# Editing a nanobody against bovine galectin-4

The target is galectin-4 (LGALS4) from Bos taurus.

Target sequence: MAFVPAPGYQPTYNPTLPYHNPIPGGLRVGMSVYIQGVASEHMKRFFVNFEVGQGQGADVAFHFNPRFDGWDKVVLNSKQNGSWGQEERKMSMPFRKGAAFELVFMVMTEHFKVVVNGTPFHEFKHRIPLQMVTHLHVDGDLMLQSINFIGGQPPSNQMPMPAQAYPMPMSAQAYPSPGQYYQQQSRLPTMEGPPAFNPPVPFNGRLQGGLIVRRTIIIKGYIPPTAKSFVINFKVGSSGDVALHINPRMTEGAVVRNSFLNGSWGSEERKVSYNPFGPGQFFDLSVRCGADRFKVYANGKHLFDFSHRLSAFQRVDLVEIHGDVTLSYVQI

Starting nanobody, numbered sequentially along the chain: QVQLQESGGGLVQPGGSLRLSCAASGFTFQQAFMSWVRQAPGKGLEVVSEISGKGGDTAYADSVKGRFTISRDNAKNTLYLQMNSLKPEDTAVYYCAVESSSHGDHESSYDLRGPGTQVTVSS

In silico complex, binder last:
């Protein structure tokens, strides 16, 4: 089954520029917009706009514009009825030409909070009611790796039913009876625990209720340029058994997987379709519990499967992350 | 339409002082960052100083720090540059400027500027 994101996690991988699309469900307090990309080697400018509508002349609730074609700075403004408002500037430049970055816009009640590479950068007070914002627009001297809309509760008059996040084509040839309808909804991936923003490493997270089929763990992180390896363990806390050990090794160029059951390591698995874990790179990792295997995606692309070696995988109740990695977001 | 007009240039001896003025119209002056930029003979544009719309944030090129003072009078829509302890290397045409805020355009920084005023520092 293809990867289907759960409600509240809306990724787009490798979008082309210009990116100019609706914000899923509209902009809401508690929503965060995660942009991973690479600033061009010869960057002059790029921008991110939160816009009211689409098209030429749309009002801009928030214009975020790093510039290298003068003094290095970030320009922040709004535009209403064709007129730019009060310009704000930050003379500290958090981007580097040619470097990967993670840019986060957190939507708060009174302002946008902007975080670059895990460091708070600026707060931009709302000038246009945030509920009027309908579109995200990104263009300029960058390459986009991903755009992801995370969190925020949809308006109460909308049904956040998995069917809305469920354009995934089941075999649509069969219209299910009333009893079968609930089973279609139960096939969608779930995210059960609260998100952790910029959690420390080592990370330890409880999986309340243990691993269940379709439970999906999301890990967004950064691999320092000097990184040697890091580890993600799916553990049974009471026994110390490791159902799935994921060990990216940057020095070897490998992604090693194994189990540690009853005091012994199992057979290593190393085959991957590609290796997304490069020094100085951001990543977006999805680990989905299937009935017979873990299904793992990195940056929206299938990375590997790992067949269950622990038959009672529901006993897995701990996610452990340690080593040469920093974390921007963990959802368990 | 943005209109900017500089004045106050002239010939001055090393160590002397000048005060440049810039009259502005055609935009909401008190909301815009304003800049002084200069062009020495045979050289490109150099940003000399910037000031925020409210006047509380200022920045200076290292070559002029401590000698030049940018200020503004929002009631008069006027930008100023006080230049003290002038050196021969300060000889340039000085422009009052505002940066374009158009997104998606490839406009040059400081493309919205006046005709400039000549400052010559010579013994």
């Amino acid at each position: 089954m293809a990867f289907v994101p759960a409600p509240g996690y809306q990724p787009t991988y490798n979008p082309t520029l210009p990116y100019h699309n609706p914000i899923p469900g509209g902009l809401r307090v508690g929503m965060s917009v995660y942009i991973q990309g690479v600033a061009s080697e010869h960057m002059k400018r790029f921008f991110v706009n939160f816009e009211v509508g689409q098209g030429q002349g749309a009002d801009v609730a928030f214009h975020f514009n790093p510039r290298f074609d003068g003094w290095d700075k970030v320009v922040l403004n709004s535009k209403q009825n064709g007129s730019w408002g009060q310009e704000e500037r930050k003379m500290s430049m958090p981007f580097r030409k040619g470097a990967a970055f993670e840019l986060v816009f957190m939507v708060m009640t009174e302002h946008f909070k902007v975080v670059v590479n895990g460091t708070p950068f600026h707060e931009f007070k709302h000038r246009i009611p945030l509920q009027m914002v309908t579109h995200l627009h990104v263009d300029g001297d960058l390459m986009l790796q991903s755009i992801n809309f995370i969190g925020g509760q949809p308006p109460s008059n909308q049904m956040p039913m998995p069917a809305q996040a469920y354009p995934m084509p089941m075999s649509a040839q069969a219209y299910p009876s009333p009893g079968q309808y609930y089973q279609q909804q139960s096939r969608l991936p779930t995210m059960e625990g609260p998100p952790a923003f910029n959690p420390p490493v080592p990370f330890n997270g409880r999986l309340q209720g243990g691993l269940i089929v379709r439970r999906t763990i999301i890990i967004k992180g950064y691999i320092p340029p000097t990184a040697k390896s890091f580890v993600i363990n799916f553990k049974v806390g009471s026994s110390g058994d490791v159902a799935l050990h994921i060990n990216p090794r940057m020095t070897e160029g490998a992604v090693v997987r194994n189990s540690f059951l009853n005091g012994s390591w199992g057979s290593e698995e190393r085959k991957v379709s590609y290796n997304p874990f490069g020094p100085g790179q951001f990543f977006d990792l999805s680990v989905r519990c299937g009935a017979d295997r873990f299904k793992v995606y990195a940056n929206g692309k299938h990375l590997f499967d790992f067949s269950h070696r622990l038959s009672a995988f529901q006993r897995v109740d701990l996610v452990e992350i340690h080593g040469d990695v920093t974390l921007s977001y963990v959802q368990i | 339409q943005v209109q900017l007009q500089e004045s106050g240039g002239g010939l001055v001896q090393p160590g002397g002082s000048l005060r440049l003025s810039c009259a502005a119209s055609g935009f909401t002056f008190q909301q815009a960052f304003m800049s002084w930029v200069r062009q020495a003979p045979g050289k490109g544009l150099e940003v000399v100083s910037e000031i925020s719309g409210k006047g509380g944030d200022t920045a200076y090129a290292d070559s002029v720090k401590g000698r030049f003072t940018i200020s503004r009078d929002n009631a008069k829509n006027t930008l100023y540059l006080q230049m003290n302890s002038l050196k021969p290397e300060d000889t340039a045409v000085y422009y009052c400027a505002v940066e374009s805020s158009s997104h998606g355009d490839h406009e040059s920084s400081y493309d919205l500027r006046g005709p400039g005023t000549q400052v010559t520092v010579s013994s």

All structures and binding outcomes here are computational predictions, and none has been measured.

## 1. Design S101N

Is predicted binding gained or reduced with S101N? Gained, by a large margin. In the binder's CDR3, Ser101 rests against target Trp84. Asn101 keeps that contact and adds a hydrogen bond to target Arg67, probably because its amide reaches farther than a hydroxyl. The edit enters the working design.

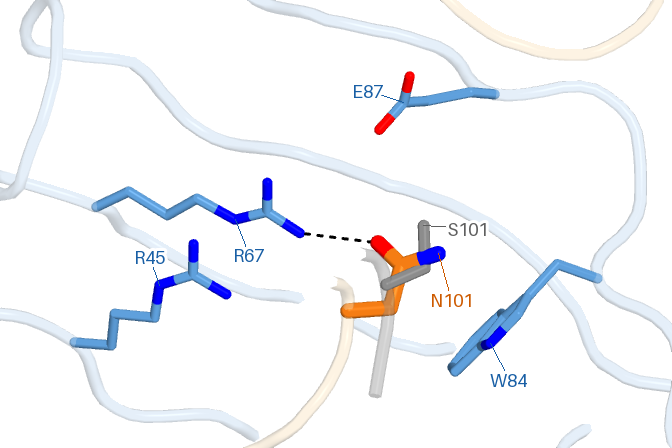
S101N with target Arg45, Arg67, Trp84 and Glu87, showing the old side chain in gray, the new one in orange and target residues in blue. The close-ups each come from a single predicted structure, whose polar contacts are dashed; the discussion ignores those that don't recur across predictions.

## 2. Design S109V

Is the binder improved by S109V? It appears not; predicted binding worsens sharply. Ser109 in CDR3 hydrogen-bonds to target Arg45 and lies against target Asp69, with a hydrogen bond between their backbones. With valine, the nanobody cannot be placed reliably, perhaps because a branched side chain crowds this spot. The edit is dropped.

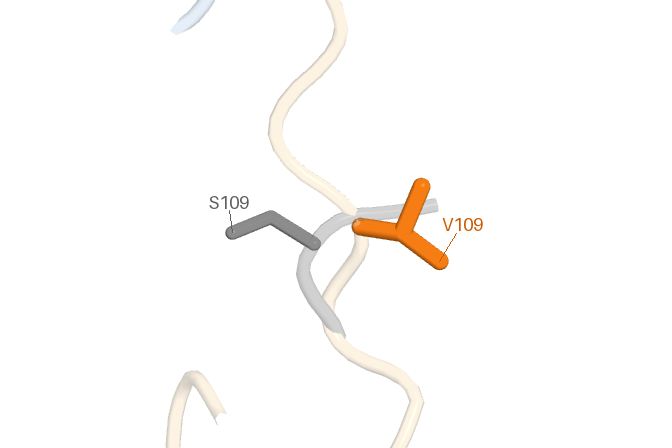
S109V, with the old binder overlaid on the new pose and no target residue near enough to draw.

## 3. Design E50L

Suppose E50L were present: would the nanobody be a poorer binder? Yes, it is predicted to be far poorer. Glu50 in CDR2 lies against target Trp71 and forms a salt bridge with target Arg89. Leucine yields no dependable complex, plausibly because it cannot pair with that positive charge. Glu50 stays.

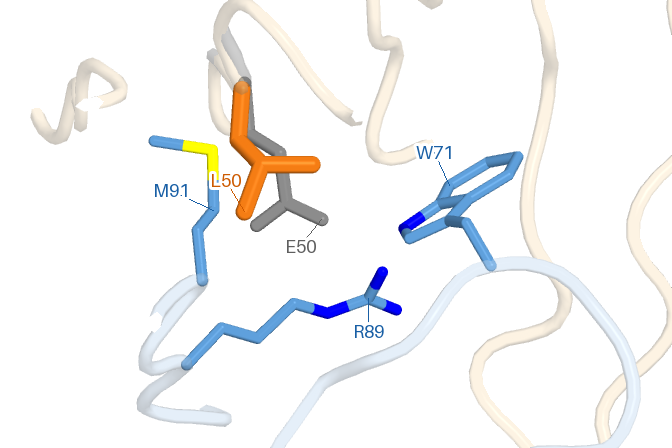
E50L near target Trp71, Arg89 and Met91, with the old binder overlaid on the new pose.

## 4. Design Q30R

Does Q30R leave binding unchanged? No, computed binding falls steeply. Gln30 in CDR1 only grazes target Gln86, yet arginine leaves the binding arrangement uncertain. So faint a contact does not explain the loss. The working design keeps Gln30.

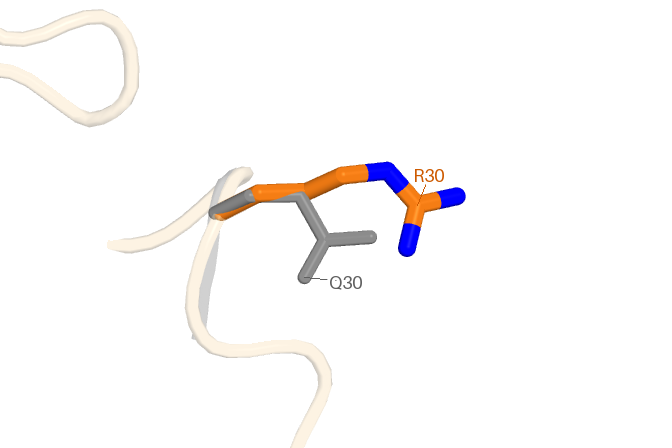
Q30R, with the old binder superimposed on the new pose and no target residue within drawing range.

## 5. Design S109G

Which way does binding move with S109G? Neither way, to any clear degree, in the prediction. Glycine keeps the backbone hydrogen bond to target Asp69 but gives up serine's packing there and its hydrogen bond to target Arg45. Binder Glu50 also picks up contact with target Met91. The hydroxyl seems dispensable, but the edit is not adopted.

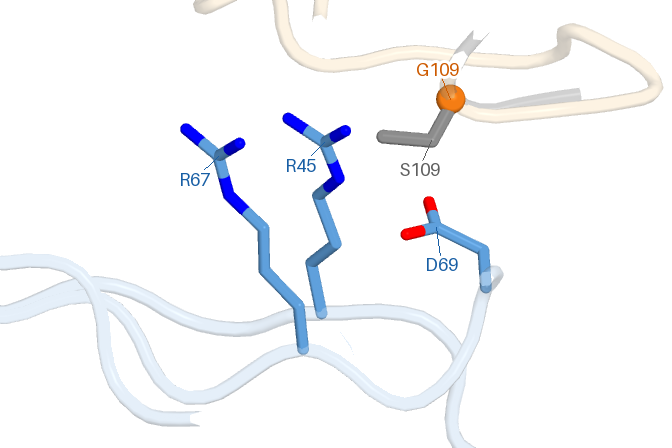
S109G beside target Arg45, Arg67 and Asp69.

## 6. Design S109A

Is the binder improved by S109A? It appears so, with a slight predicted gain. Alanine loses serine's hydrogen bonds to target Arg45 and Asp69 but still nestles against Asp69. Set beside glycine and valine, this suggests that a methyl group offers contact without crowding. Ala109 is carried forward.

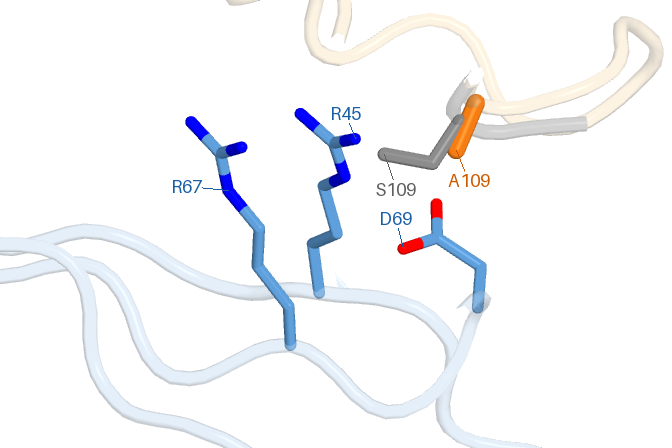
S109A beside target Arg45, Arg67 and Asp69.

## 7. Design E50M

Would E50M make this a poorer binder? Yes, a much poorer one is predicted. In place of binder Glu50's contacts with target Trp71 and Arg89, there is no trustworthy pose. Flexible methionine fares like leucine, which suggests that hydrophobic bulk cannot replace the salt bridge. Glu50 is retained.

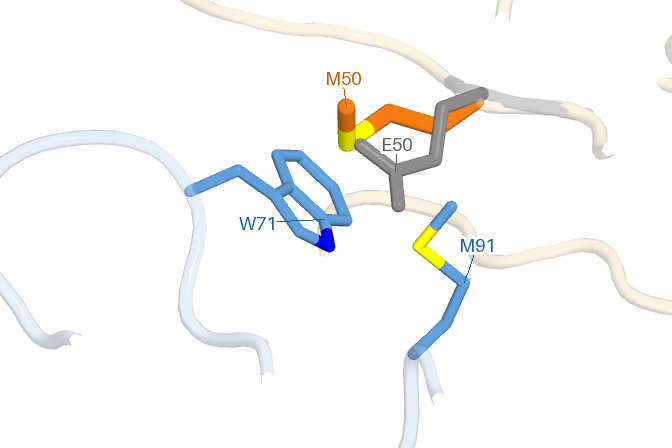
E50M near target Trp71 and Met91, with the old binder overlaid on the new pose.

## 8. Design A59W with D105Y

Do A59W and D105Y together leave binding unchanged? No, modelled binding drops greatly. In CDR2, Ala59 touches target Trp71, and tryptophan extends this to Gly70. In CDR3, Asp105 only brushes target Lys44, whereas tyrosine lies against target Arg45, Phe47, Gly140 and Asp141 and hydrogen-bonds to Asp141.

However, the nanobody shifts, and its Gln31 loses contact with target Gly85 and Gln86. The added bulk may displace it, though neither edit can be blamed alone. Both are dropped.

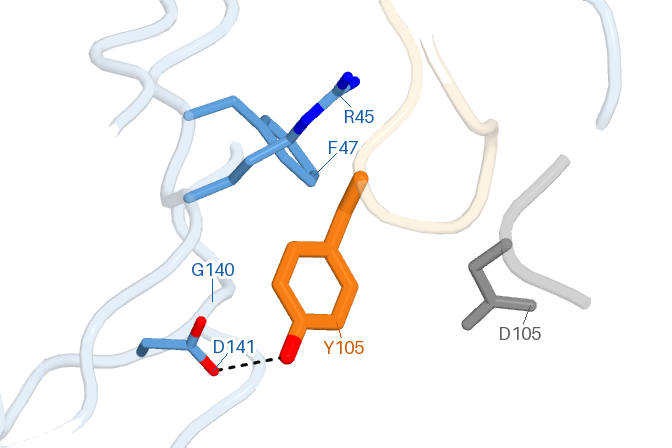
D105Y with target Arg45, Phe47, Gly140 and Asp141, the old binder overlaid on the new pose.

## 9. Design A59F with A109K

In which direction does binding change with A59F and A109K? Downward: predicted binding deteriorates. Binder Phe59 adds target Met91 to alanine's contact with Trp71. Binder Lys109 stays against target Asp69 and hydrogen-bonds to its backbone, while binder Ser102 loses a backbone hydrogen bond to target Arg45. Lysine's length and positive charge may sit poorly near that arginine, but the two edits' effects cannot be separated. Neither is kept.

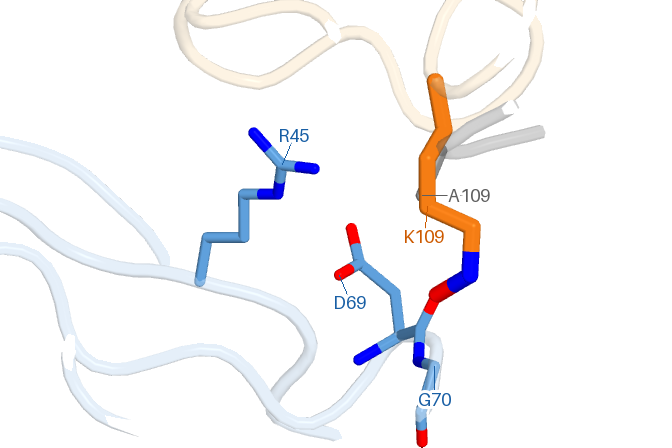
A109K beside target Arg45, Asp69 and Gly70.

## 10. Design S102Q with H106W

Is the binder improved by S102Q and H106W? It appears not; predicted binding hardly changes. In CDR3, Gln102 keeps serine's backbone hydrogen bond to target Arg45. Trp106 makes one to target Lys44, which histidine only skims. Both bonds use the binder's main chain, which may be why larger side chains add little. The working design is unaltered.

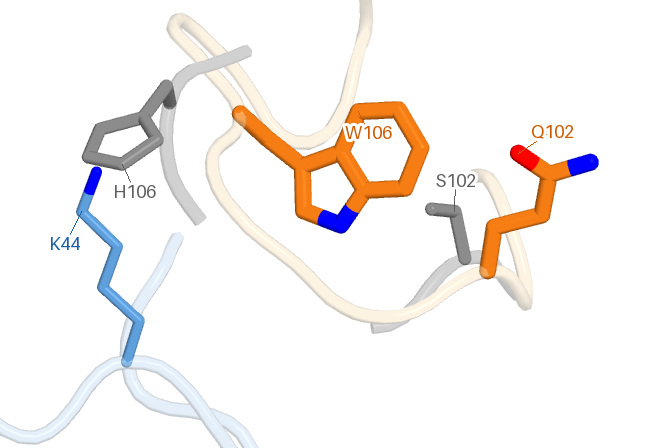
H106W and S102Q, shown with target Lys44.

## 11. Design A32R with A59Y

Suppose A32R and A59Y were present: would the binder be poorer? No, it is expected to be slightly better. In CDR1, Ala32 has no steady target contact, and arginine just reaches target Glu87. Neighboring binder Phe33 gains a backbone hydrogen bond to that glutamate. Binder Tyr59 covers target Met91 as well as Trp71, a nonpolar patch that plausibly suits a ring. The credit belongs to the pair, and both edits are carried forward.

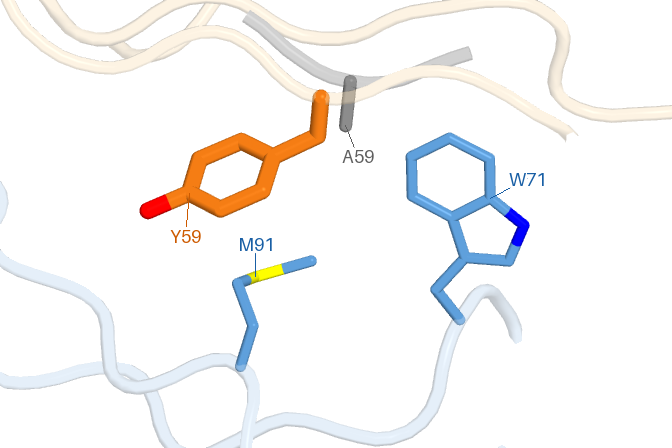
A59Y beside target Trp71 and Met91.

## 12. Design Q31H

Does Q31H leave binding unchanged? Yes, the prediction is about the same. Like glutamine, histidine at this CDR1 position lies along target Gly85 and Gln86 and shares a backbone hydrogen bond with target Glu87. An extra hydrogen bond to the backbone of target Trp84 brings no clear benefit, so Gln31 stays.

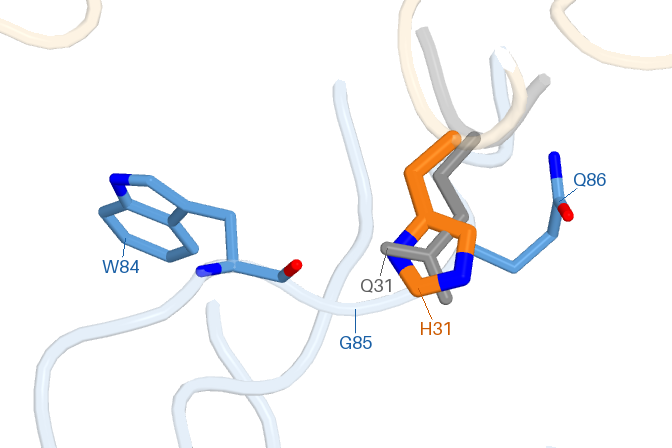
Q31H beside target Trp84, Gly85 and Gln86.

## 13. Design E99D

Which way does binding move with E99D? Downward: computed binding weakens. Glu99 in CDR3 forms salt bridges with target Arg45, Arg67, Lys73 and Arg89. Aspartate keeps the charge but loses the Arg89 bridge and the packing against Arg67, probably because it is one carbon shorter. New contacts elsewhere, including a salt bridge from binder Arg32 to target Glu87, do not appear to compensate. Glu99 stays.

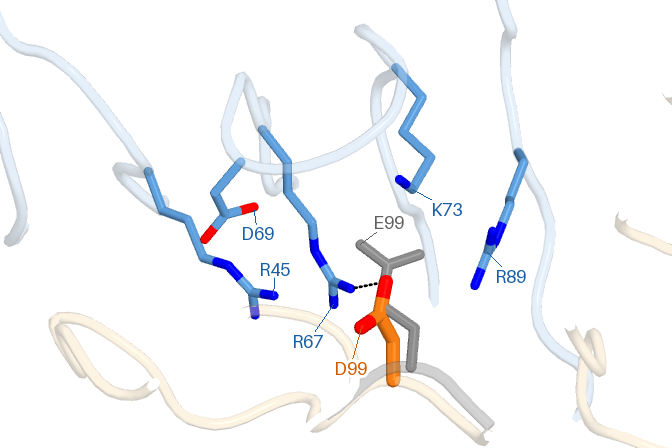
E99D among target Arg45, Arg67, Asp69, Lys73 and Arg89.

## 14. Design Q31L

Is binding gained or reduced with Q31L? Neither; it is predicted to stay roughly level. Leucine preserves glutamine's packing against target Gly85 and Gln86 and the backbone hydrogen bond with Glu87. The side-chain amide therefore seems unnecessary. The edit is not adopted.

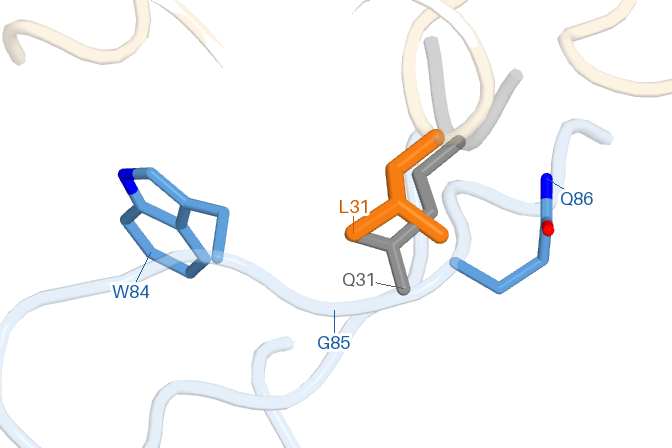
Q31L beside target Trp84, Gly85 and Gln86.

## The resulting nanobody

The best design overall is design 11, which carries A32R, A59Y, S101N and S109A. It is predicted to bind far better than the start, with moderate confidence in the modelled interface.

Final sequence: QVQLQESGGGLVQPGGSLRLSCAASGFTFQQRFMSWVRQAPGKGLEVVSEISGKGGDTYYADSVKGRFTISRDNAKNTLYLQMNSLKPEDTAVYYCAVESNSHGDHESAYDLRGPGTQVTVSS

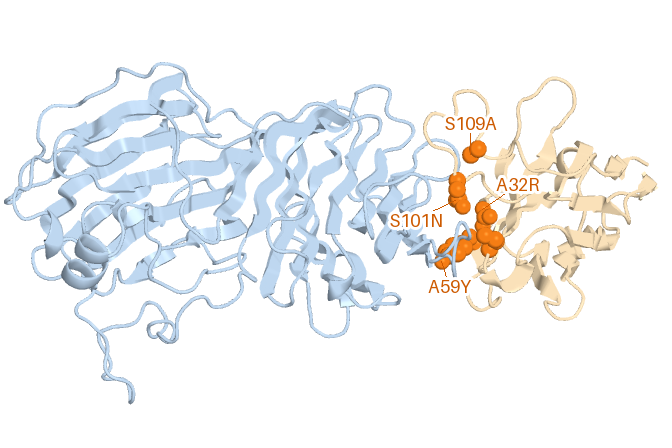
The whole final complex, with the target in pale blue, the binder in pale orange and the side chains that differ from the start as orange spheres.

## What this target wants from a binder

The predictions favor acidic side chains that reach the target's basic residues: binder Glu50 toward Arg89, and binder Glu99 among Arg45, Arg67, Lys73 and Arg89. They also favor asparagine at binder position 101, linking target Arg67 and Trp84, and a small residue at 109, preferably alanine, against target Asp69.

Packing surrounds these polar contacts. Binder Val47 and Tyr59 meet target Trp71, binder Phe33 lies along target Glu87 to Arg89, and binder His103 rests on target Phe47. Tyr59 is supported only as a pair with Arg32, and binder positions 33, 47 and 103 are untested. Binder position 31 accepts glutamine, histidine or leucine, each keeping the backbone bond to target Glu87.

The predictions disfavor hydrophobic replacements for the binder's Glu50, a shorter acid at 99, valine at 109 and arginine at 30, along with the pairs A59W with D105Y and A59F with A109K. Extra contacts alone do not ensure better predicted binding, especially when the nanobody shifts as it makes them.